# Hemerythrin-Like Domain-Containing Protein: A Minibinder Case Study

The target is a hemerythrin-like domain-containing protein from the *Telluria* group.

Target sequence: METRKRHAALFDALTRLTHVPDAHVAKGLLELTEAIEFEFRLADERMEAAGCPGLHAQREWRARMLGALHRAAPSATSGNMRDIRHMVAMLPYWLYDHFSTIEAVLPANHPACPATVWH

Starting binder sequence: MSEKEREKAEKKLKHAMLGYVLIHYLLKFGASREEVEEFAERVEKALMKIMKDFTPEEIEKVLRESVPDMDDEDLEKILKKLLELKKKGE

Here is the predicted structure of the unmutated complex.
Amino acid sequence: METRKRHAALFDALTRLTHVPDAHVAKGLLELTEAIEFEFRLADERMEAAGCPGLHAQREWRARMLGALHRAAPSATSGNMRDIRHMVAMLPYWLYDHFSTIEAVLPANHPACPATVWH
Amino acid sequence: MSEKEREKAEKKLKHAMLGYVLIHYLLKFGASREEVEEFAERVEKALMKIMKDFTPEEIEKVLRESVPDMDDEDLEKILKKLLELKKKGE
């Protein structure tokens, strides 16, 4: 399993998205959202295999996060671009929060996310 | 508080503040409060604790430095909510 490498690649993709031309931001955000969804599916599978209590609540929480991201991506227009770029730059803080929550309930072989914490 | 401890506290404030700004933009782009509620509750709780050590003027300064090109309307809305949250935590 290369979860640490996939998470690092995901955060690298977030960084690259901050540098793409305006015309590509909406597509890039949708592609990033799909990559996040893939990682969430893998986390769900791991929690299910481990018999983690709270899997249902975690699936619901992840679906809410993905819903929010899917609503934001179509808003990437020339009139909103500064706001969208602020949002994109701040997404790592939400992802780190989520992955840290998952690691608290999964076996210790999860890779550590980069260490930015809310508290 | 030592200078090193102060710098660490400002980093915590900035990081929690950026989470709060993210929530603002997600809601602006159509996310429901329910969709961001769990994240928002954690960020708000952290902010209430952290902001005890900062004046309203210091909070505004950190916000302006953290997101320097934020639209004035958004900045005013976020700052108003941050200061309301600070008062609630006191």

Every structure and every outcome described here comes from computation, not from a laboratory measurement.

## A16V

Residue 16 of the binder sits in helix 1, and this variant exchanges its alanine for valine, a slightly larger greasy side chain. Predicted binding is essentially unchanged, so the starting design remains the running best. Neither A16 nor V16 holds a steady contact with the target. That probably explains the flat result: a small gain in bulk matters little where nothing is firmly touched.

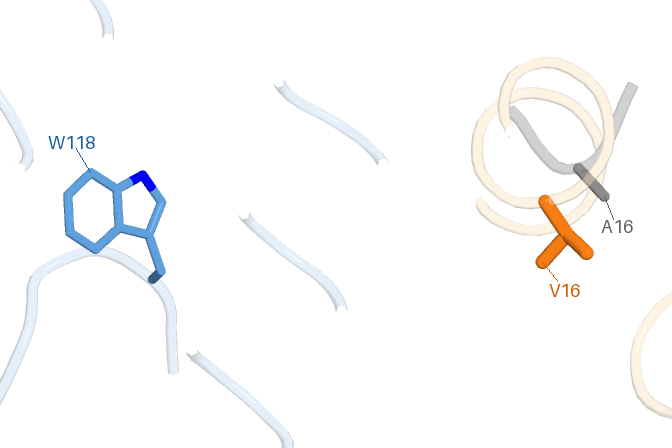
Close-up of A16V, with the old side chain in gray, the new one in orange and the target's W118 in blue. Only one of the repeated predictions is pictured each time, with dashes for its possible hydrogen bonds; some don't hold up in repeat predictions, and the text doesn't count them.

## L22R

Further along helix 1, the binder's L22 becomes arginine, which is long and positively charged. Predicted binding is greatly reduced, and the replacement is not kept. In the running best, L22 lies against the target's M87, M90, L91 and W94, a thoroughly greasy group. With R22 the model finds no docked arrangement it can trust, so no new contacts can be read. The likely reason is that a charged side chain is poorly suited to such oily surroundings.

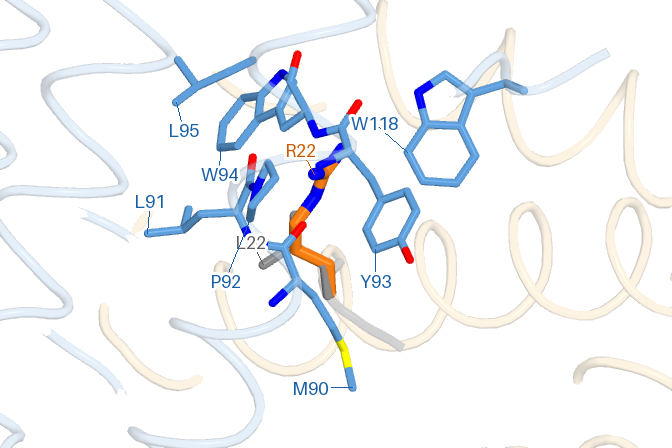
Close-up of L22R, laid onto the earlier design's pose, with target residues including M90, L91 and W94.

## L22I/E34K

Two replacements come together here: L22 in helix 1 becomes isoleucine, and E34 in helix 2 becomes lysine, reversing its charge. Predicted binding is again greatly reduced, and the running best stands. I22 still meets the target's M90, L91 and W94 but loses M87. At position 34, glutamate and lysine alike make only marginal contact with the target's R64. Lysine does place a positive charge near a positive arginine, which may be unhelpful, but the pair cannot be separated, and one lost contact seems a thin explanation for so large a drop.

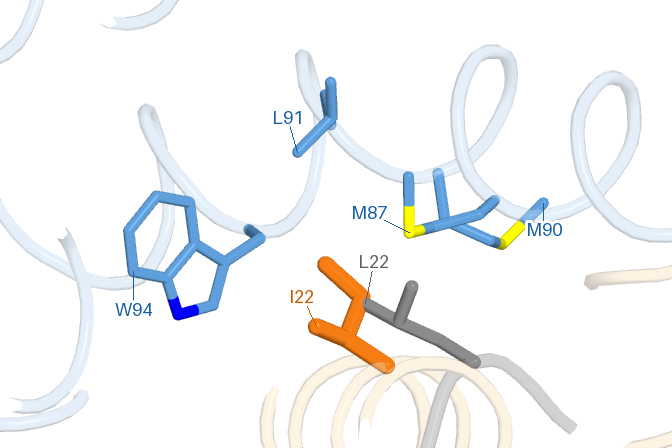
Close-up of L22I from the paired variant, with the target's M87, M90, L91 and W94.

## L22V

The same helix 1 position now takes valine alone, which is greasy like leucine but one carbon shorter. Predicted binding is greatly reduced, and L22 stays. Leucine's contacts with the target's M87, M90, L91 and W94 have no readable counterpart, because the model is not confident of where the variant docks. Since valine is just as nonpolar in character, the inference is that this site depends on side-chain size and shape as well as greasiness.

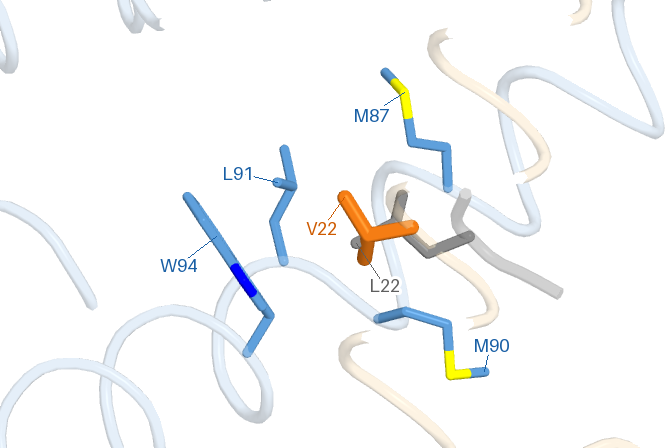
Close-up of L22V, with the target's M87, M90, L91 and W94.

## Y25T

One turn further along helix 1, the binder's Y25 is replaced by threonine, which keeps a hydroxyl group but gives up the aromatic ring. The result is a large reduction in predicted binding, and the running best keeps its tyrosine. Y25 rests against the target's D83 and H86. T25 leaves the model without a dependable pose. Threonine is probably too small to fill the space the ring occupied, and its hydroxyl alone does not make up for that.

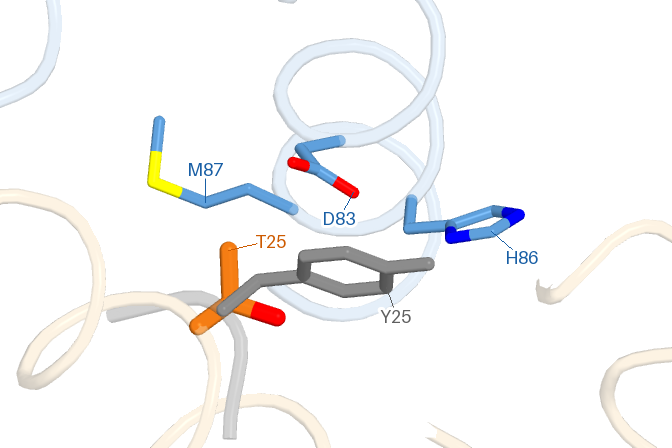
Close-up of Y25T, with the target's D83, H86 and M87.

## F29W/V36A

This variant enlarges one side chain and trims another: F29, at the end of helix 1, becomes tryptophan, and V36 in helix 2 becomes alanine. Predicted binding is greatly reduced, and neither replacement is carried forward. F29 reaches the target's A72, S75, N80, D83, I84 and M87, while V36 has no steady target contact. The variant's docking is too uncertain for its contacts to be read. Tryptophan may be too bulky for a site that phenylalanine already fills, though the share owed to V36A remains unknown.

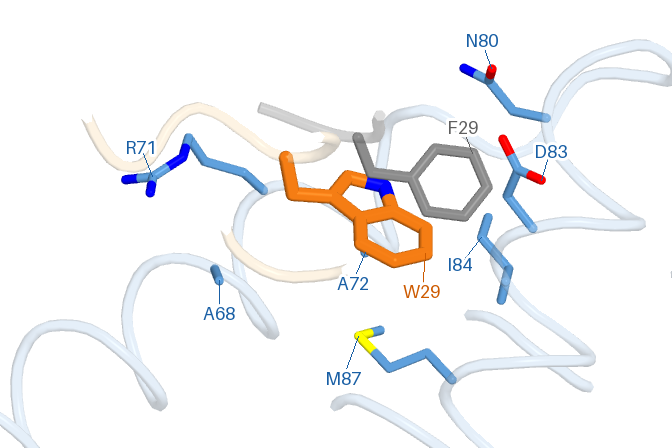
Close-up of F29W from the paired variant, with target residues including A72, N80, D83, I84 and M87.

## K28R

K28, near the end of helix 1, becomes arginine, so one positively charged side chain takes the place of another. Predicted binding is reduced, plainly though not drastically, and lysine is retained. K28 forms a salt bridge with the target's D83, and R28 forms one too. The listed contacts therefore do not explain the loss. All they show is that keeping the charge pair is not enough to keep the prediction level.

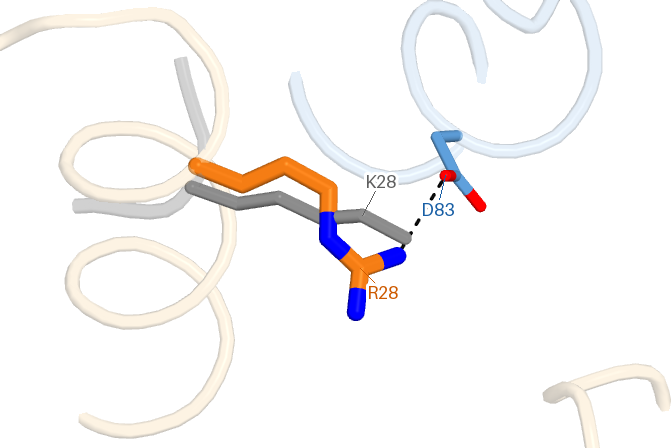
Close-up of K28R, with the target's D83.

## L18R/F39M

In helix 1, L18 becomes arginine; in helix 2, F39 becomes methionine, exchanging an aromatic ring for a flexible greasy chain. Predicted binding is about the same, and the running best does not change. R18 keeps the contacts L18 had with the target's M90 and Y93, perhaps because the long carbon portion of arginine can lie against them. M39 still touches W94 but loses W118. Elsewhere the binder's L22 loses M87, E35 loses its packing on R64, and D69 loses a hydrogen bond with H86. Why these losses carry no visible cost is not clear from the contacts.

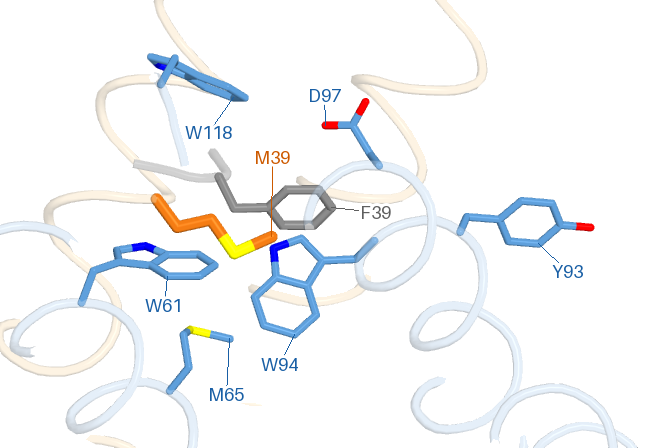
Close-up of F39M from the paired variant, with target residues including M65, W94 and W118.

## H15N/Y25M

Both replacements fall in helix 1: H15 becomes asparagine, which is smaller and polar, and Y25 becomes methionine, which is greasy but not aromatic. Predicted binding is greatly reduced, and both original residues stay. H15 had packed against the target's Y93, and Y25 against D83 and H86; no trustworthy pose replaces them. Losing the ring at position 25 is a plausible cause, since neither methionine nor the earlier threonine supplies one, but H15N could also contribute.

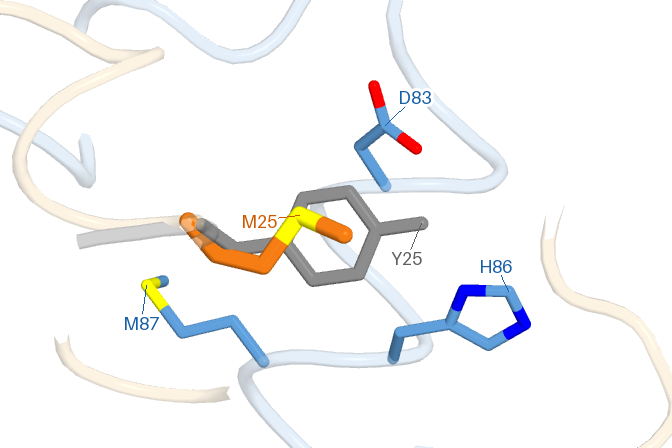
Close-up of Y25M from the paired variant, with the target's D83, H86 and M87.

## A31R/E35T

A31, in the loop after helix 1, becomes arginine, while E35 in helix 2 becomes threonine. The outcome is a large reduction in predicted binding, so the running best is untouched. A31 is a small residue resting on the target's A68. E35 packs on R64 and A68 and forms a salt bridge with R71. Once both are replaced, the model offers no reliable docking. Threonine carries no charge to pair with R71, which may well matter, yet a bulky arginine beside A68 could be just as much to blame.

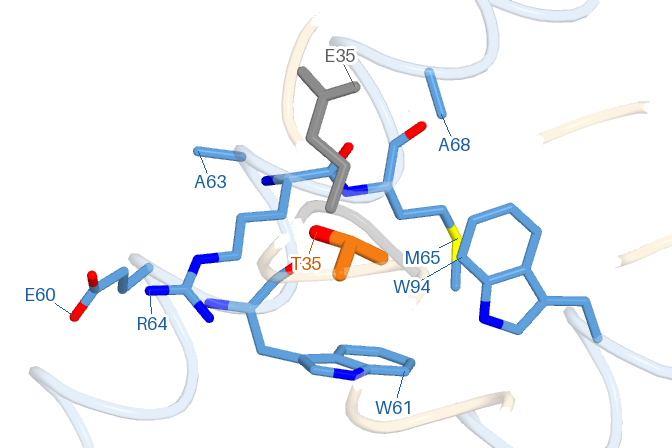
Close-up of E35T from the paired variant, laid onto the earlier design's pose, with target residues including R64 and A68.

## F29L

Position 29 in helix 1 changes again, this time from phenylalanine to leucine, a smaller greasy side chain without a ring. Predicted binding is greatly improved, and F29L becomes part of the running best. L29 keeps the target's N80, D83, I84 and M87 and gives up A72 and S75. Around it, the binder's L26 and V36 gain contact with M65, and K28 now packs on D83 as well as pairing with it; A31 loses A68 and V67 loses H86. A likely reading is that leucine's more modest size suits this site and lets neighboring residues sit closer.

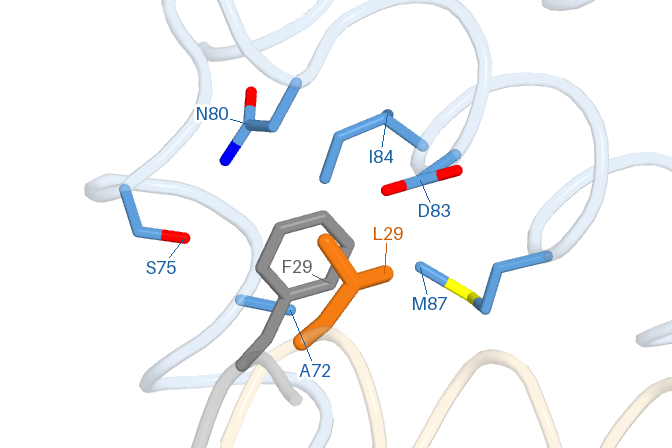
Close-up of F29L, with the target's A72, S75, N80, D83, I84 and M87.

## H15I

With L29 now in place, H15 in helix 1 becomes isoleucine, trading a polar ring for a branched greasy chain. Predicted binding is nearly unchanged, and histidine stays in the running best. H15 packs on the target's Y93; I15 does the same and adds Y96. Nonpolar contact with a tyrosine ring seems to serve about as well as histidine's, and the extra neighbor brings no visible gain.

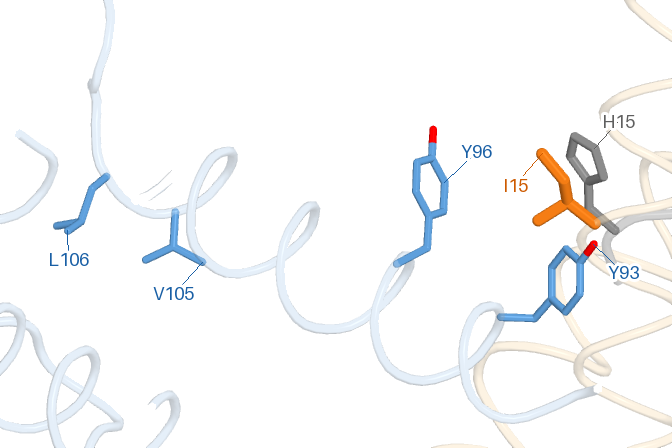
Close-up of H15I, with the target's Y93, Y96, V105 and L106.

## L29V/R42H

Here L29 in helix 1 shrinks to valine, and R42 in helix 2 becomes histidine. Predicted binding is greatly reduced, and both residues revert to those of the running best. V29 holds on to the target's D83 and I84 but loses N80 and M87. R42 had a salt bridge with D97; H42 packs on W61 and R64 instead. The whole pose also shifts, with the binder's H15 moving from Y93 to W94, D97 and H98. Valine's smaller reach and the missing salt bridge are both reasonable suspects, and nothing here separates them.

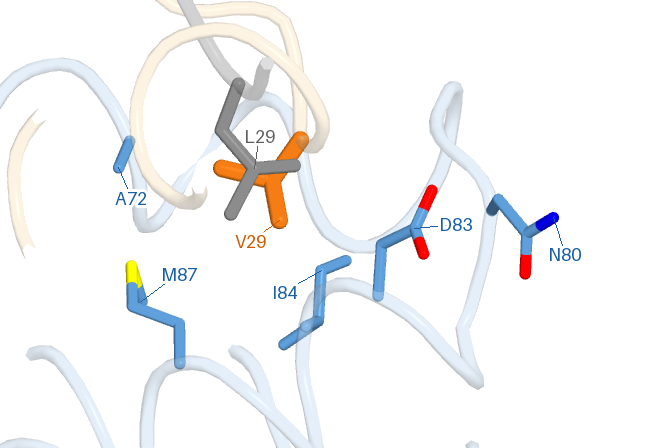
Close-up of L29V from the paired variant, with the target's A72, N80, D83, I84 and M87.

## K11R/E65D

K11 in helix 1 becomes arginine and E65 in helix 3 becomes aspartate, so each replacement preserves its charge. Predicted binding is much the same as before, and the running best stays as it is. None of the four side chains, old or new, holds a steady contact with the target. Conservative changes away from the interface would be expected to have little effect.

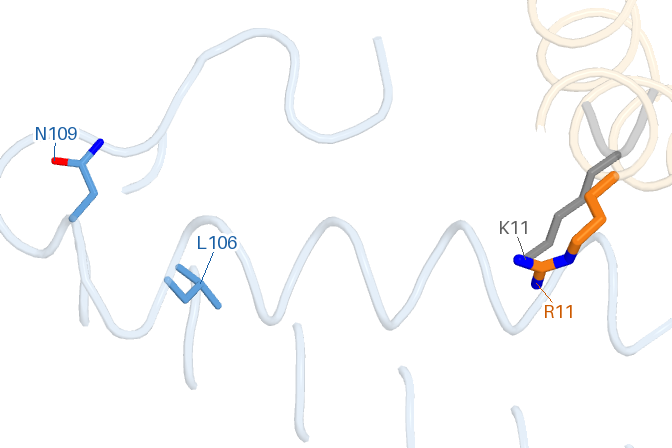
Close-up of K11R from the paired variant, with the target's L106 and N109.

## L22A/E34L

L22 in helix 1 is cut back to alanine, while E34 in helix 2 becomes leucine, turning a charged residue into a greasy one. Predicted binding is greatly reduced, and neither replacement is adopted. In the current running best, L22 packs on the target's M87, M90 and L91, and E34 only grazes R64. The variant yields no pose worth reading. Alanine is probably too small to fill leucine's place, although E34L may add to the damage.

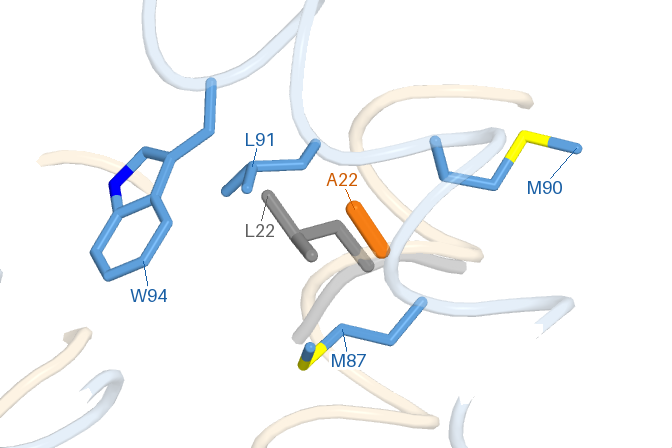
Close-up of L22A from the paired variant, with the target's M87, M90, L91 and W94.

## L18G/E34W

One side chain disappears and another grows: L18 in helix 1 becomes glycine, and E34 in helix 2 becomes tryptophan. Predicted binding is improved, a clear step though not a dramatic one, and both replacements join the running best. L18 had packed on the target's M90 and Y93, which G18 scarcely meets. W34, by contrast, packs on R64, where E34 made only slight contact, and its backbone forms a hydrogen bond to the same residue. The binder's F39 also regains W118. The broad aromatic surface against R64 is a plausible source of the gain, but the pair was never split.

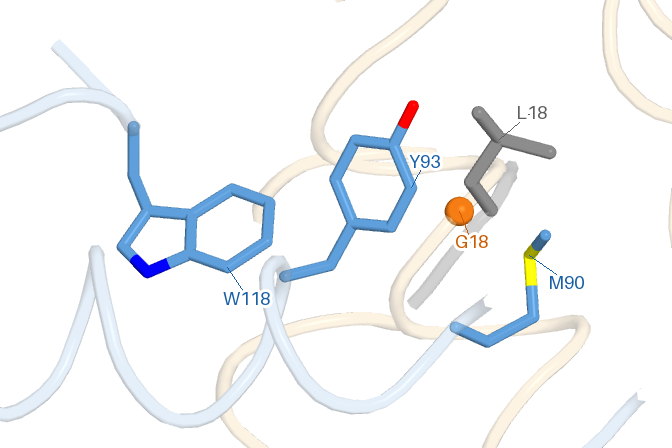
Close-up of L18G from the paired variant, with the target's M90, Y93 and W118.

## E38P

E38 in helix 2 becomes proline, a residue that often disturbs helices because its backbone nitrogen has no hydrogen to share. Predicted binding is practically unchanged, and glutamate is kept. E38 packs on the target's W61; P38 does too, and adds R64. Nearby, the binder's L26 and A31 gain A68 and L29 gains A72, while G30 loses a backbone hydrogen bond to R71 and E35 loses its packing on R64. These gains and losses may roughly cancel.

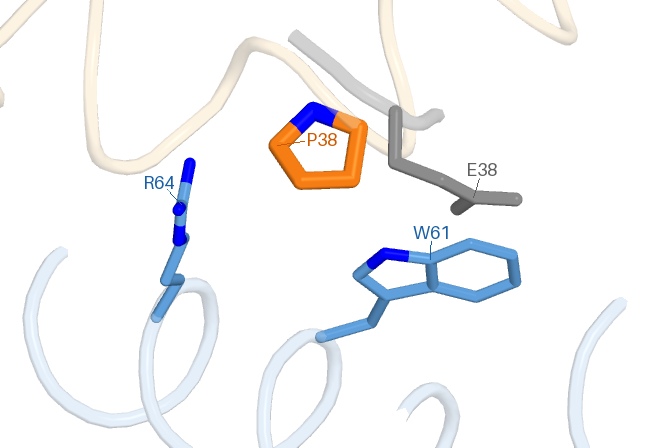
Close-up of E38P, with the target's W61 and R64.

## M70F

M70, in the loop before helix 4, becomes phenylalanine, exchanging a flexible greasy chain for an aromatic ring. Predicted binding is about level with the running best, which is not replaced. M70 only brushes the target's R82 and H86, whereas F70 packs firmly on H86 and M90. Against that, the binder's Y25 and D69 both lose hydrogen bonds with H86, H15 loses Y96, and D71 comes close to D83, which carries the same negative charge. The new packing may simply be paid for by these losses.

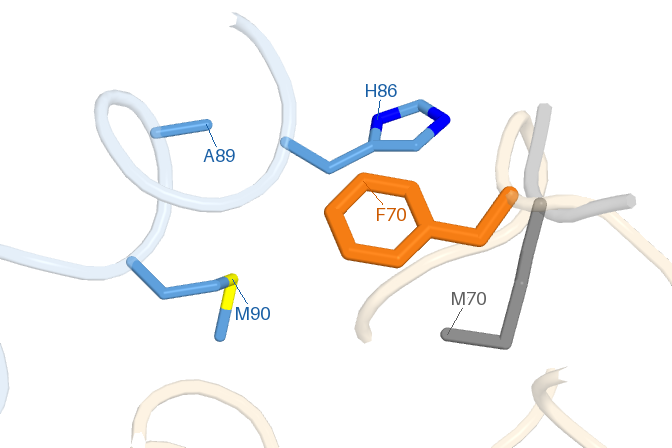
Close-up of M70F, with the target's H86, A89 and M90.

## The resulting design

The overall best is the starting design with three replacements, L18G, F29L and E34W. Its predicted binding is greatly improved over the start, and the model is confident of its interface.

Final binder sequence: MSEKEREKAEKKLKHAMGGYVLIHYLLKLGASRWEVEEFAERVEKALMKIMKDFTPEEIEKVLRESVPDMDDEDLEKILKKLLELKKKGE

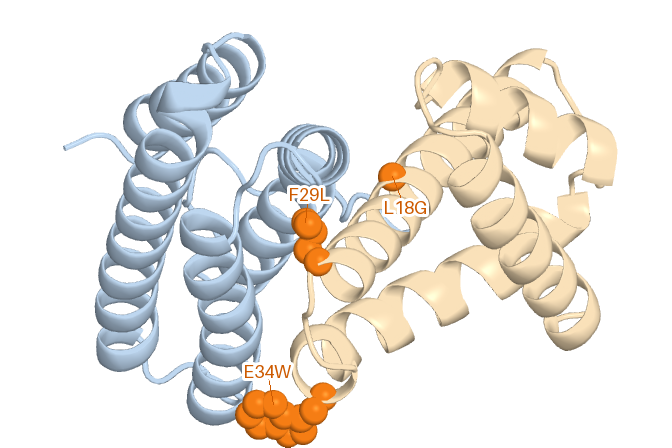
The whole final complex, with the target in pale blue, the binder in pale orange and the side chains that differ from the start as orange spheres.

## What this target wants from a binder

The predictions favor a binder whose helix 1 presents a greasy, well-fitted face to the target. Position 22 is the most exacting: leucine packs among M87, M90, L91 and W94, and arginine, valine, isoleucine and alanine all fare far worse, the last two in paired variants. Position 25 favors tyrosine beside D83 and H86; threonine fails there, as does methionine in a pair. Position 29 favors leucine over phenylalanine. Tryptophan and valine also do badly there, but each came with a second replacement.

Charge matters around this greasy core. Lysine at 28 pairs with D83 and is predicted to do better than arginine. Glutamate at 35 pairs with R71 and arginine at 42 with D97; both look worth keeping, though neither was tested alone.

In helix 2, tryptophan at 34 packs on R64 in the best design, but its benefit is not separated from that of glycine at 18. Position 18 itself does not seem to require leucine. Position 39 offers a greasy contact with W94, and methionine is tolerated there alongside L18R. Positions 15, 38 and 70 accept the single replacements tried, isoleucine, proline and phenylalanine, without a clear change.

What to avoid, on these predictions, is charge or lost bulk at 22, loss of the aromatic ring at 25, and a poorly sized side chain at 29. New contacts are not a goal in themselves: several variants gain them with no predicted benefit.